Q: A leucine stands out among the many charged residues at this site on an AlpA family transcriptional regulator from unclassified Limnohabitans. The target sequence is MEQHITPRKALRIDSVIERTGVSKTHLYRLIQAEKFPRPVKLSERVSVWDAALVDQWLSSKFEGVKA

The binder is an antibody Fv, starting as VH: QVQLVQSGAEVKKPGSSVKVSCKASGGTFSRSPISWVRQAPGQGLEWMGWILPVVGLFNYAQKFQGRVIITADESSNTAYMELNSLKSEDTAVYYCAKRNYEPSDSDDDDDVTIKEIWGQGTMVTVSS VL: DIVLTQTPLSLPVSLGDQASISCRSSQSLVDSDGDPSFHWYLQKPGQSPKLLIYKISNRESGVPDRFSGSGSGTDFTLKISRVEAEDLGVYFCSQMTELGTTTFGAGTKLELK

The two are predicted to dock like this:
């Protein structure tokens, strides 16, 4: 039985900034330090992020917090 | 080191469909755009569309909207192109291509080098 | 859609000749955000296309320095300083939008006289 890729929500930089509250400059510093998910290139100037990985990173910032 | 291996040649009747596979061996392709390009005999290159498997984005050339379906299966490192309602003018060699954007040593994430590999091509002949 | 017009469509040469291939875009590519996504491909007889020059002037790995690309705006040129037998084939220019929509020129066949 062949598996098909289910579409994932992709975020461009403005959506990542809005969702995380982190400036573009700081995001790329975190990426260089391997502390934020790397984007994938759609084209030379367009990067997209997997929304699930961004949300996973956000969740890790609340590790140990009980609701 | 990565190779793209495409499925074998096909002979189809008008009105039928074809599904061509493109398997990456020696690596993965989920984080790279996979494009489909065709070439009719004696003609130039015609872009059909791309898929970016890891995020499930795709785009099709307007000429093929409604007839082409591009998919990928990350578990098998295989991309697919399905072309429906075949006509004789769809007789062509169909190629897949994988483009990698590699960072340079600069701070600018737009300063990339490009590596690109192509499959061997799949001849699809549409004749009555 | 952006149209790429290559000239000439056929370029007969002798080995050792200098060759020049032009590609003209129907729209300026200089207004892109950053470097234009403009590339050159070579397709040798019986082979798949191969990326030759990316981002106007950058040679792909393994491409000899006798190949050079230049241009801006609407006008782009590929030059071969001394044609060798392995350079024969069809050259295509291409451009890609930010969303990956790609067009190719019609091709220039570099062939022996």
């Amino acid at each position: 039985m062949e598996q098909h890729i289910t579409p994932r929500k992709a975020l461009r930089i403005d959506s990542v900034i809005e969702r995380t509250g982190v400036s573009k400059t700081h995001l790329y510093r975190l990426i260089q330090a391997e502390k934020f998910p790397r984007p994938v290139k759609l084209s030379e100037r367009v990067s997209v992020w997997d929304a699930a990985l961004v949300d996973q990173w956000l969740s890790s910032k609340f590790e140990g917090v009980k609701a | 080191q990565v190779q793209l291996v495409q499925s074998g040649a096909e002979v189809k009747k008008p009105g039928s469909s074809v599904k061509v596979s493109c398997k990456a061996s020696g690596g993965t392709f989920s984080r790279s755009p996979i494009s489909w390009v065709r070439q009719a005999p004696g003609q130039g290159l015609e872009w059909m569309g791309w898929i970016l498997p890891v995020v499930g984005l795709f785009n099709y050339a307007q000429k093929f909207q409604g007839r082409v379906i591009i998919t990928a299966d990350e578990s098998s490192n295989t991309a697919y192109m399905e072309l429906n309602s075949l006509k004789s003018e769809d007789t062509a060699v169909y190629y897949c291509a994988k483009r990698n954007y590699e960072p340079s040593d600069s701070d600018d994430d737009d300063d990339v080098t490009i590596k690109e590999i192509w499959g061997q091509g799949t001849m699809v002949t549409v004749s009555s | 859609d952006i149209v790429l017009t290559q000239t000439p469509l056929s370029l007969p040469v002798s080995l050792g000749d200098q060759a020049s291939i032009s590609c003209r875009s129907s729209q300026s590519l200089v207004d892109s955000d950053g470097d234009p996504s403009f590339h050159w491909y070579l397709q040798k007889p019986g082979q798949s296309p191969k990326l030759l020059i990316y981002k106007i002037s950058n040679r792909e790995s393994g491409v000899p320095d006798r190949f050079s690309g230049s241009g801006s705006g609407t006008d782009f040129t590929l030059k071969i300083s001394r044609v060798e037998a392995e350079d024969l084939g069809v050259y295509f220019c291409s451009q890609m939008t930010e969303l990956g929509t790609t067009t190719f020129g019609a091709g220039t066949k570099l062939e022996l006289k």

How should I read the results?

A: All structures and binding changes are computed, and no measurement confirms them. Numbering runs sequentially along each chain. Antibody residues are marked heavy or light; the rest, like that leucine, Leu42, are the target's. Each mutant is compared with the working design, the best so far.

Q: Heavy Tyr101 in CDR-H3 rests against Lys41, Ser43 and Glu44, and heavy Asp109 hydrogen-bonds to Tyr28 and Lys41. In CDR-L1, light Asp33 makes a backbone hydrogen bond with Arg45, which light Gly34 grazes. Does heavy Y101R and D109E with light D33L and G34M gain or lose affinity?

A: It likely loses affinity and is dropped. No reliable pose emerges, so contacts cannot explain the loss.

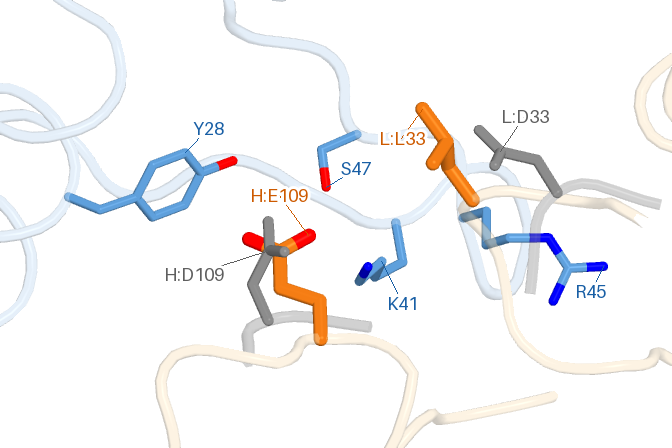
Heavy D109E and light D33L overlaid on the earlier pose near Tyr28, Lys41 and Arg45, with old side chains gray, new ones orange and target residues blue. In every panel, a dashed line is a polar contact in that particular model; only those that persist from model to model count as bonds in the text.

Q: Heavy Pro33 in CDR-H1 brushes Lys41 and Leu42. Verdict on heavy P33L?

A: Predicted neutral, so proline stays. The leucine only grazes Leu42, and contacts gained elsewhere seem to offset those lost.

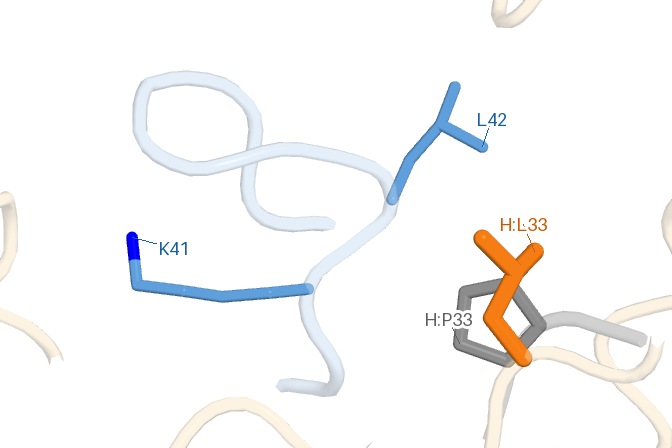
Heavy P33L beside Lys41 and Leu42.

Q: Heavy Val54 in CDR-H2 touches Val40 and makes a backbone hydrogen bond with Arg8, while heavy Asp107 in CDR-H3 skims Gln32. Any binding penalty from heavy V54Y and D107Y?

A: None predicted, and no bonus either, so neither is kept. Heavy Tyr54 preserves both contacts and reaches Asp50, but heavy Tyr107 only brushes Tyr28 and Gln32. The rings probably bury little extra surface.

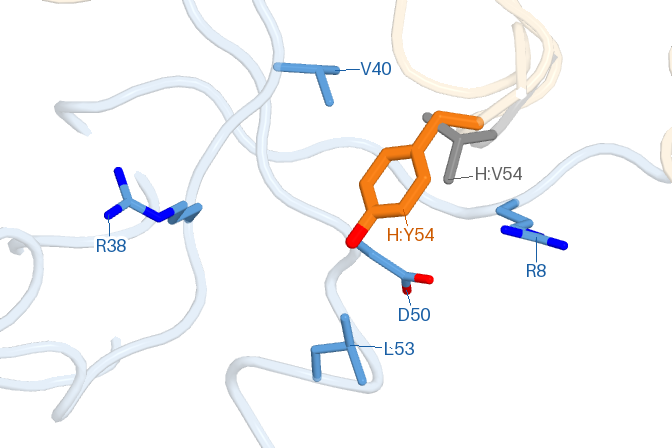
Heavy V54Y near Arg8, Val40 and Asp50.

Q: Heavy Val55 in CDR-H2 lies against Ala10 and Asp50, and light Leu99 in CDR-L3 grazes Leu42. How does affinity fare with heavy V54P, V55R and Y101F plus light L99M?

A: It likely falls, and the edits are discarded. The complex cannot be modelled reliably. Proline may strain the loop, and arginine would sit near the positive Arg8 and Lys9, but neither is tested alone.

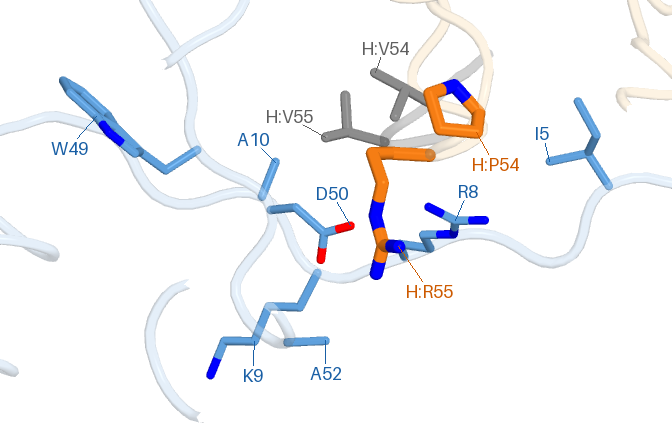
Heavy V55R and V54P overlaid on the earlier pose near Arg8, Lys9, Ala10 and Asp50.

Q: Light Asp35 in CDR-L1 sits at the fringe of Arg45. Verdict on light D35H?

A: Predicted beneficial, and it joins the working design. The histidine still only skims Arg45, so its own contact explains little. Salt bridges appear from heavy Arg99 to Glu44 and from light Glu98 to Arg12, suggesting an indirect effect.

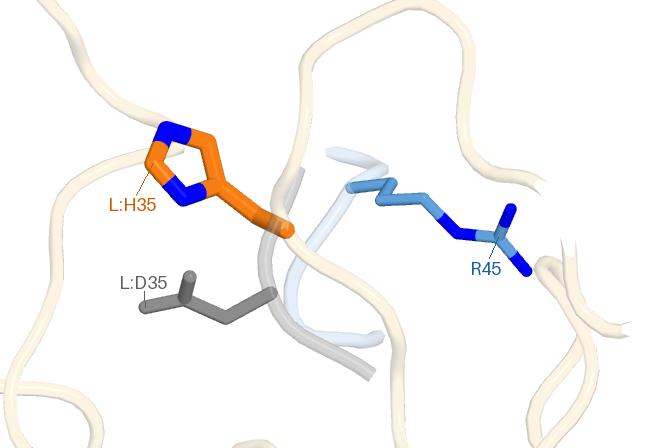
Light D35H beside Arg45.

Q: In CDR-H2, heavy Leu52 touches Val40 and heavy Leu57 touches Ala10. Light Glu98 contacts Ser43 and Val46 as well as Arg12. Any penalty from heavy L52S, L57N and Y101F with light E98Q?

A: Yes, a large predicted penalty, with no dependable pose, so all are rejected. Making two nonpolar contacts polar and removing a salt bridge's charge could each contribute.

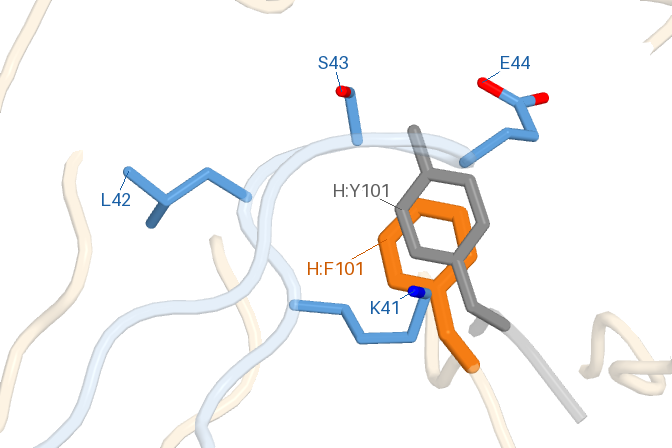
Heavy Y101F near Lys41, Leu42, Ser43 and Glu44.

Q: Heavy Val55 still touches Ala10 and Asp50. Heavy Asp109 lies against Tyr28 and hydrogen-bonds to it, Ser47 and Lys41. Is heavy V55F with D109Y likely to gain or lose affinity?

A: Likely to gain, by a large margin, and both are carried forward. Heavy Phe55 nestles among Arg8, Lys9, Ala10, Val40, Val48, Trp49 and Asp50, with backbone hydrogen bonds to Gln3 and Thr6. Heavy Tyr109 trades the aspartate's hydrogen bonds for contact with Tyr28, Ile31 and Pro39. Both rings plausibly bury nonpolar surface that the smaller residues leave open, though their shares cannot be separated.

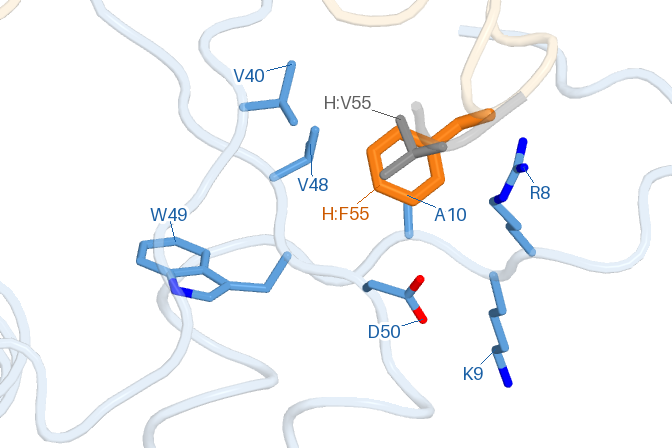
Heavy V55F among Arg8, Lys9, Ala10, Val40, Val48, Trp49 and Asp50.

Q: Heavy Val112 in CDR-H3 touches Lys41, and light Ser37 in CDR-L1 hydrogen-bonds to Arg45. Verdict on heavy V112F with light S37H?

A: Predicted detrimental, so both are dropped. Heavy Phe112 adds contact with Glu44, and light His37 keeps the bond while leaning on Arg45. However, heavy Asp110 loses its salt bridge to Lys41, and light His35 a backbone bond with Arg45. The extra bulk may disturb these polar neighbours.

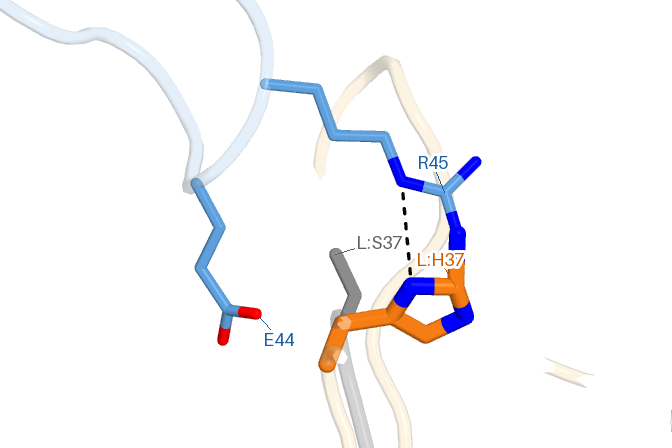
Light S37H beside Glu44 and Arg45.

Q: Heavy Leu52 now covers Val40 and Leu42, and heavy Tyr101 still meets Lys41, Ser43 and Glu44. Any penalty from heavy L52I and Y101F?

A: Yes, a large predicted one, and neither is kept. Conservative as the edits look, no trustworthy pose remains. Isoleucine branches closer to the backbone and phenylalanine lacks the hydroxyl; either difference could matter.

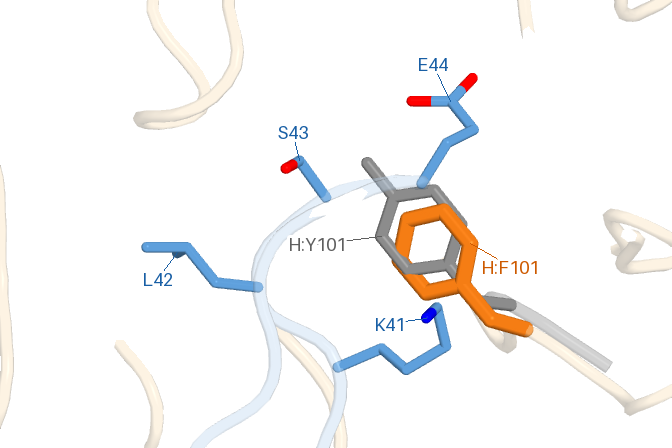
Heavy Y101F alongside the target stretch from Lys41 to Glu44.

Q: Heavy Trp50 in CDR-H2 touches Met1 and Leu42, and heavy Arg99 in CDR-H3 pairs with Glu44. Which way does affinity move with heavy W50L and R99Y?

A: Likely down, so the working design stands. Heavy Leu50 hardly reaches Leu42, and heavy Tyr99 makes no lasting contact. Less nonpolar cover and the missing salt bridge are both plausible causes.

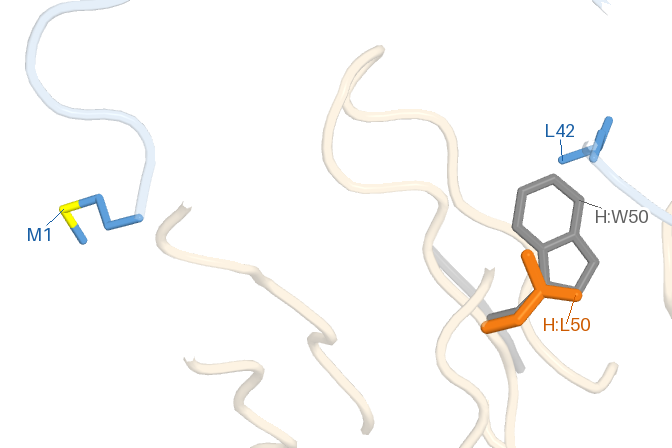
Heavy W50L near Met1 and Leu42.

Q: Heavy Val54 contacts Arg8, beside heavy Phe55 in its pocket. Light Ser37 bonds to Arg45, and light Val30 in CDR-L1 has no steady partner. Verdict on heavy V54L and F55V with light V30L and S37D?

A: Predicted strongly detrimental, and all are discarded. The pose shifts. Heavy Leu54 keeps the backbone bond with Arg8 and touches Val40, while light Leu30 stays unengaged. Heavy Val55 reaches only Ala10 and Asp50, and light Asp37 sits near the similarly charged Glu44. An underfilled pocket and repulsion probably contribute.

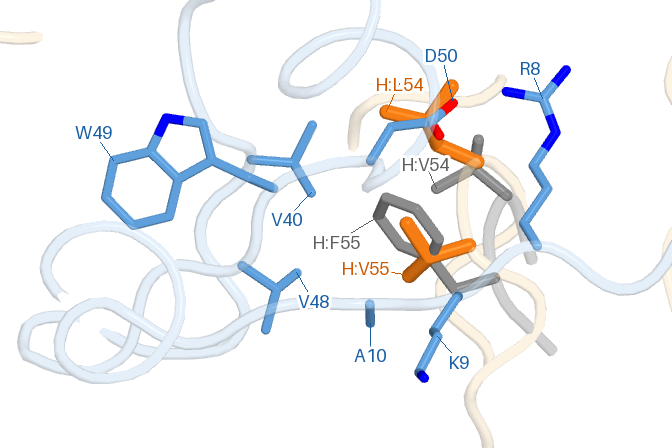
Heavy F55V and V54L near Arg8, Ala10, Val40 and Asp50.

Q: Heavy Ser106 in CDR-H3 just brushes Gln32. Any penalty from heavy S106R?

A: None predicted, and no bonus, so serine stays. The arginine gains a backbone hydrogen bond with Gln32, while light His35 loses one with Arg45, perhaps an even trade.

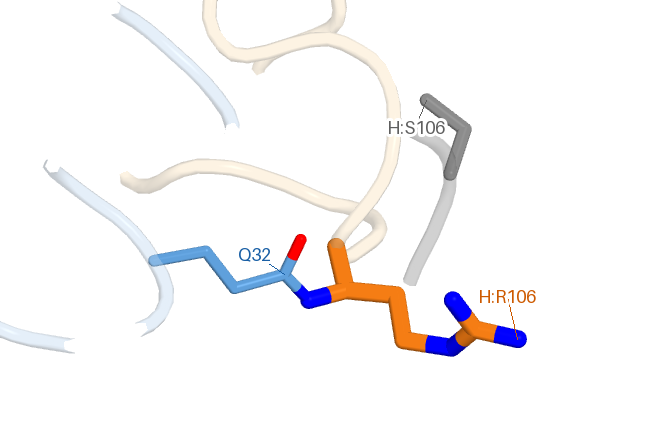
Heavy S106R beside Gln32, with the old binder overlaid on the new pose.

Q: Heavy Ile114 in CDR-H3 leans on Glu44; heavy Leu52, heavy Tyr101 and light Val30 are as before. Does heavy L52V, Y101S and I114N with light V30Y gain or lose affinity?

A: It likely loses a great deal and is rejected. No credible pose is found. Smaller or more polar heavy side chains may strip away packing from Val40 to Glu44, but no single edit can be blamed.

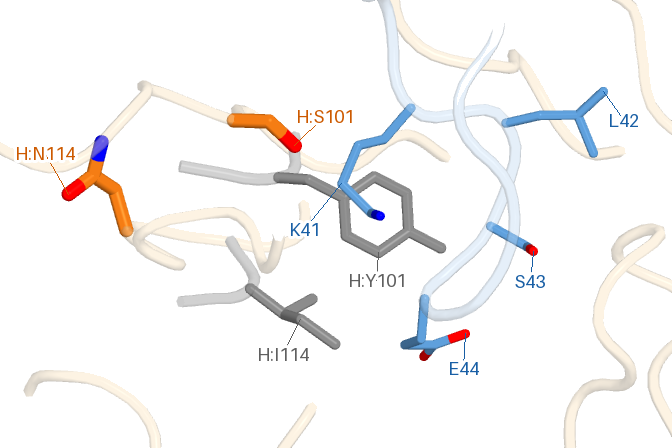
Heavy Y101S and I114N overlaid on the earlier pose near Lys41, Leu42, Ser43 and Glu44.

Q: Heavy Ser106 skims Gln32, light Pro36 in CDR-L1 skims Glu44, and light Leu99 grazes Arg12 and Leu42. Light Val30 remains unpartnered. Verdict on heavy S106D with light V30E, P36T and L99E?

A: Predicted beneficial, and all are adopted. Heavy Asp106 makes a backbone hydrogen bond with Gln32, as arginine does there without benefit, and the new light residues have no steady contacts. Elsewhere, heavy Asp107 pairs with Arg38 and heavy Tyr101 hydrogen-bonds to Glu44, although heavy Asp110 leaves Lys41. Added negative charge may suit this largely basic site, but the cause is not isolated.

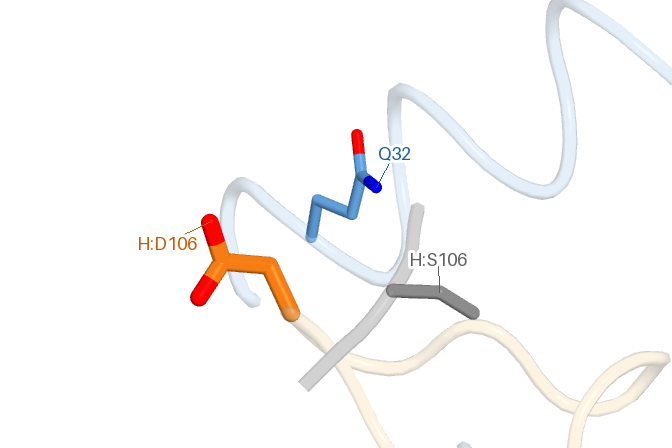
Heavy S106D beside Gln32, with the old binder overlaid on the new pose.

Q: Heavy Arg31 in CDR-H1 touches Val40, heavy Leu57 grazes Ala10 and Leu42, and heavy Asp110 now pairs with Lys24. Light Glu99 has no steady contact. Any penalty from heavy R31Y, L57P and D110F with light E99W?

A: Yes, a large predicted penalty, so none is kept. Without a reliable pose, the removed acids, added bulk and proline all remain suspects.

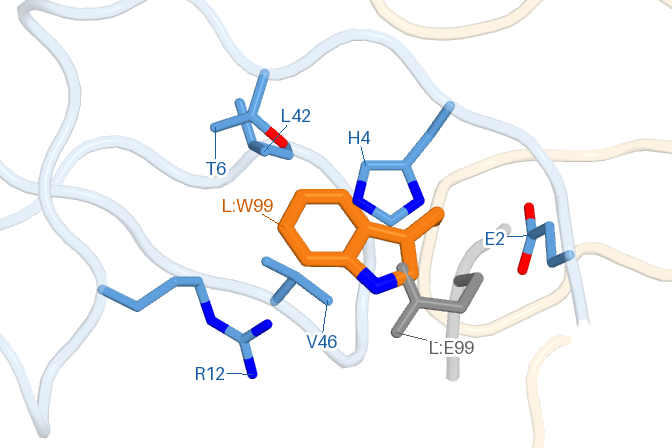
Light E99W near Arg12, Leu42 and Val46.

Q: Which design is best overall?

A: The one carrying heavy V55F, S106D and D109Y with light V30E, D35H, P36T and L99E. It is predicted to bind far better than the start, with moderate confidence in its interface. Its sequence is VH: QVQLVQSGAEVKKPGSSVKVSCKASGGTFSRSPISWVRQAPGQGLEWMGWILPVFGLFNYAQKFQGRVIITADESSNTAYMELNSLKSEDTAVYYCAKRNYEPSDDDDYDDVTIKEIWGQGTMVTVSS VL: DIVLTQTPLSLPVSLGDQASISCRSSQSLEDSDGHTSFHWYLQKPGQSPKLLIYKISNRESGVPDRFSGSGSGTDFTLKISRVEAEDLGVYFCSQMTEEGTTTFGAGTKLELK

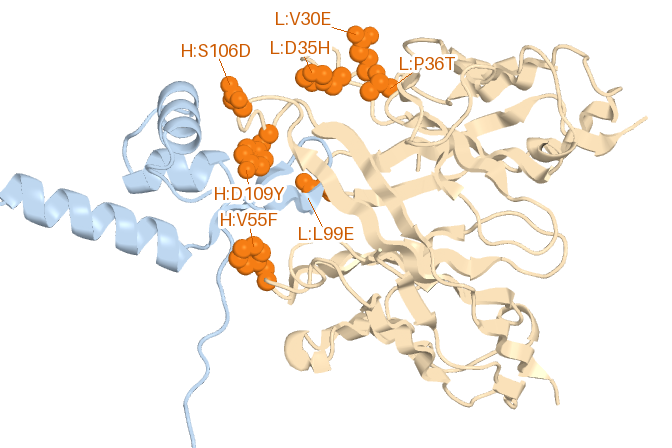
The whole final complex, with the target pale blue, the binder pale orange and side chains that differ from the start as orange spheres.

Q: What does this target want from a binder?

A: The predictions favor aromatic rings at heavy 55, between Ala10, Val40 and Val48, and at heavy 109, against Tyr28 and Pro39. They favor keeping heavy Trp50 and Leu52 over Leu42, and heavy Tyr101 along Lys41 to Glu44. Every mutant replacing that tyrosine loses its pose, though always with other edits present.

Around this core, the modelled interface pairs acids with basic residues: heavy Glu74 with Arg8, heavy Asp107 with Arg38, heavy Asp110 with Lys24, light Asp31 with Arg45 and light Glu98 with Arg12. Acids do not suit every position, since histidine outperforms aspartate at light 35, and the small, neutral light Ser37 hydrogen-bonds to Glu44.

On evidence mostly from combined edits, the predictions argue against shrinking the core side chains, adding prolines to CDR-H2, crowding Lys41 and Arg45, or placing an acid against Glu44.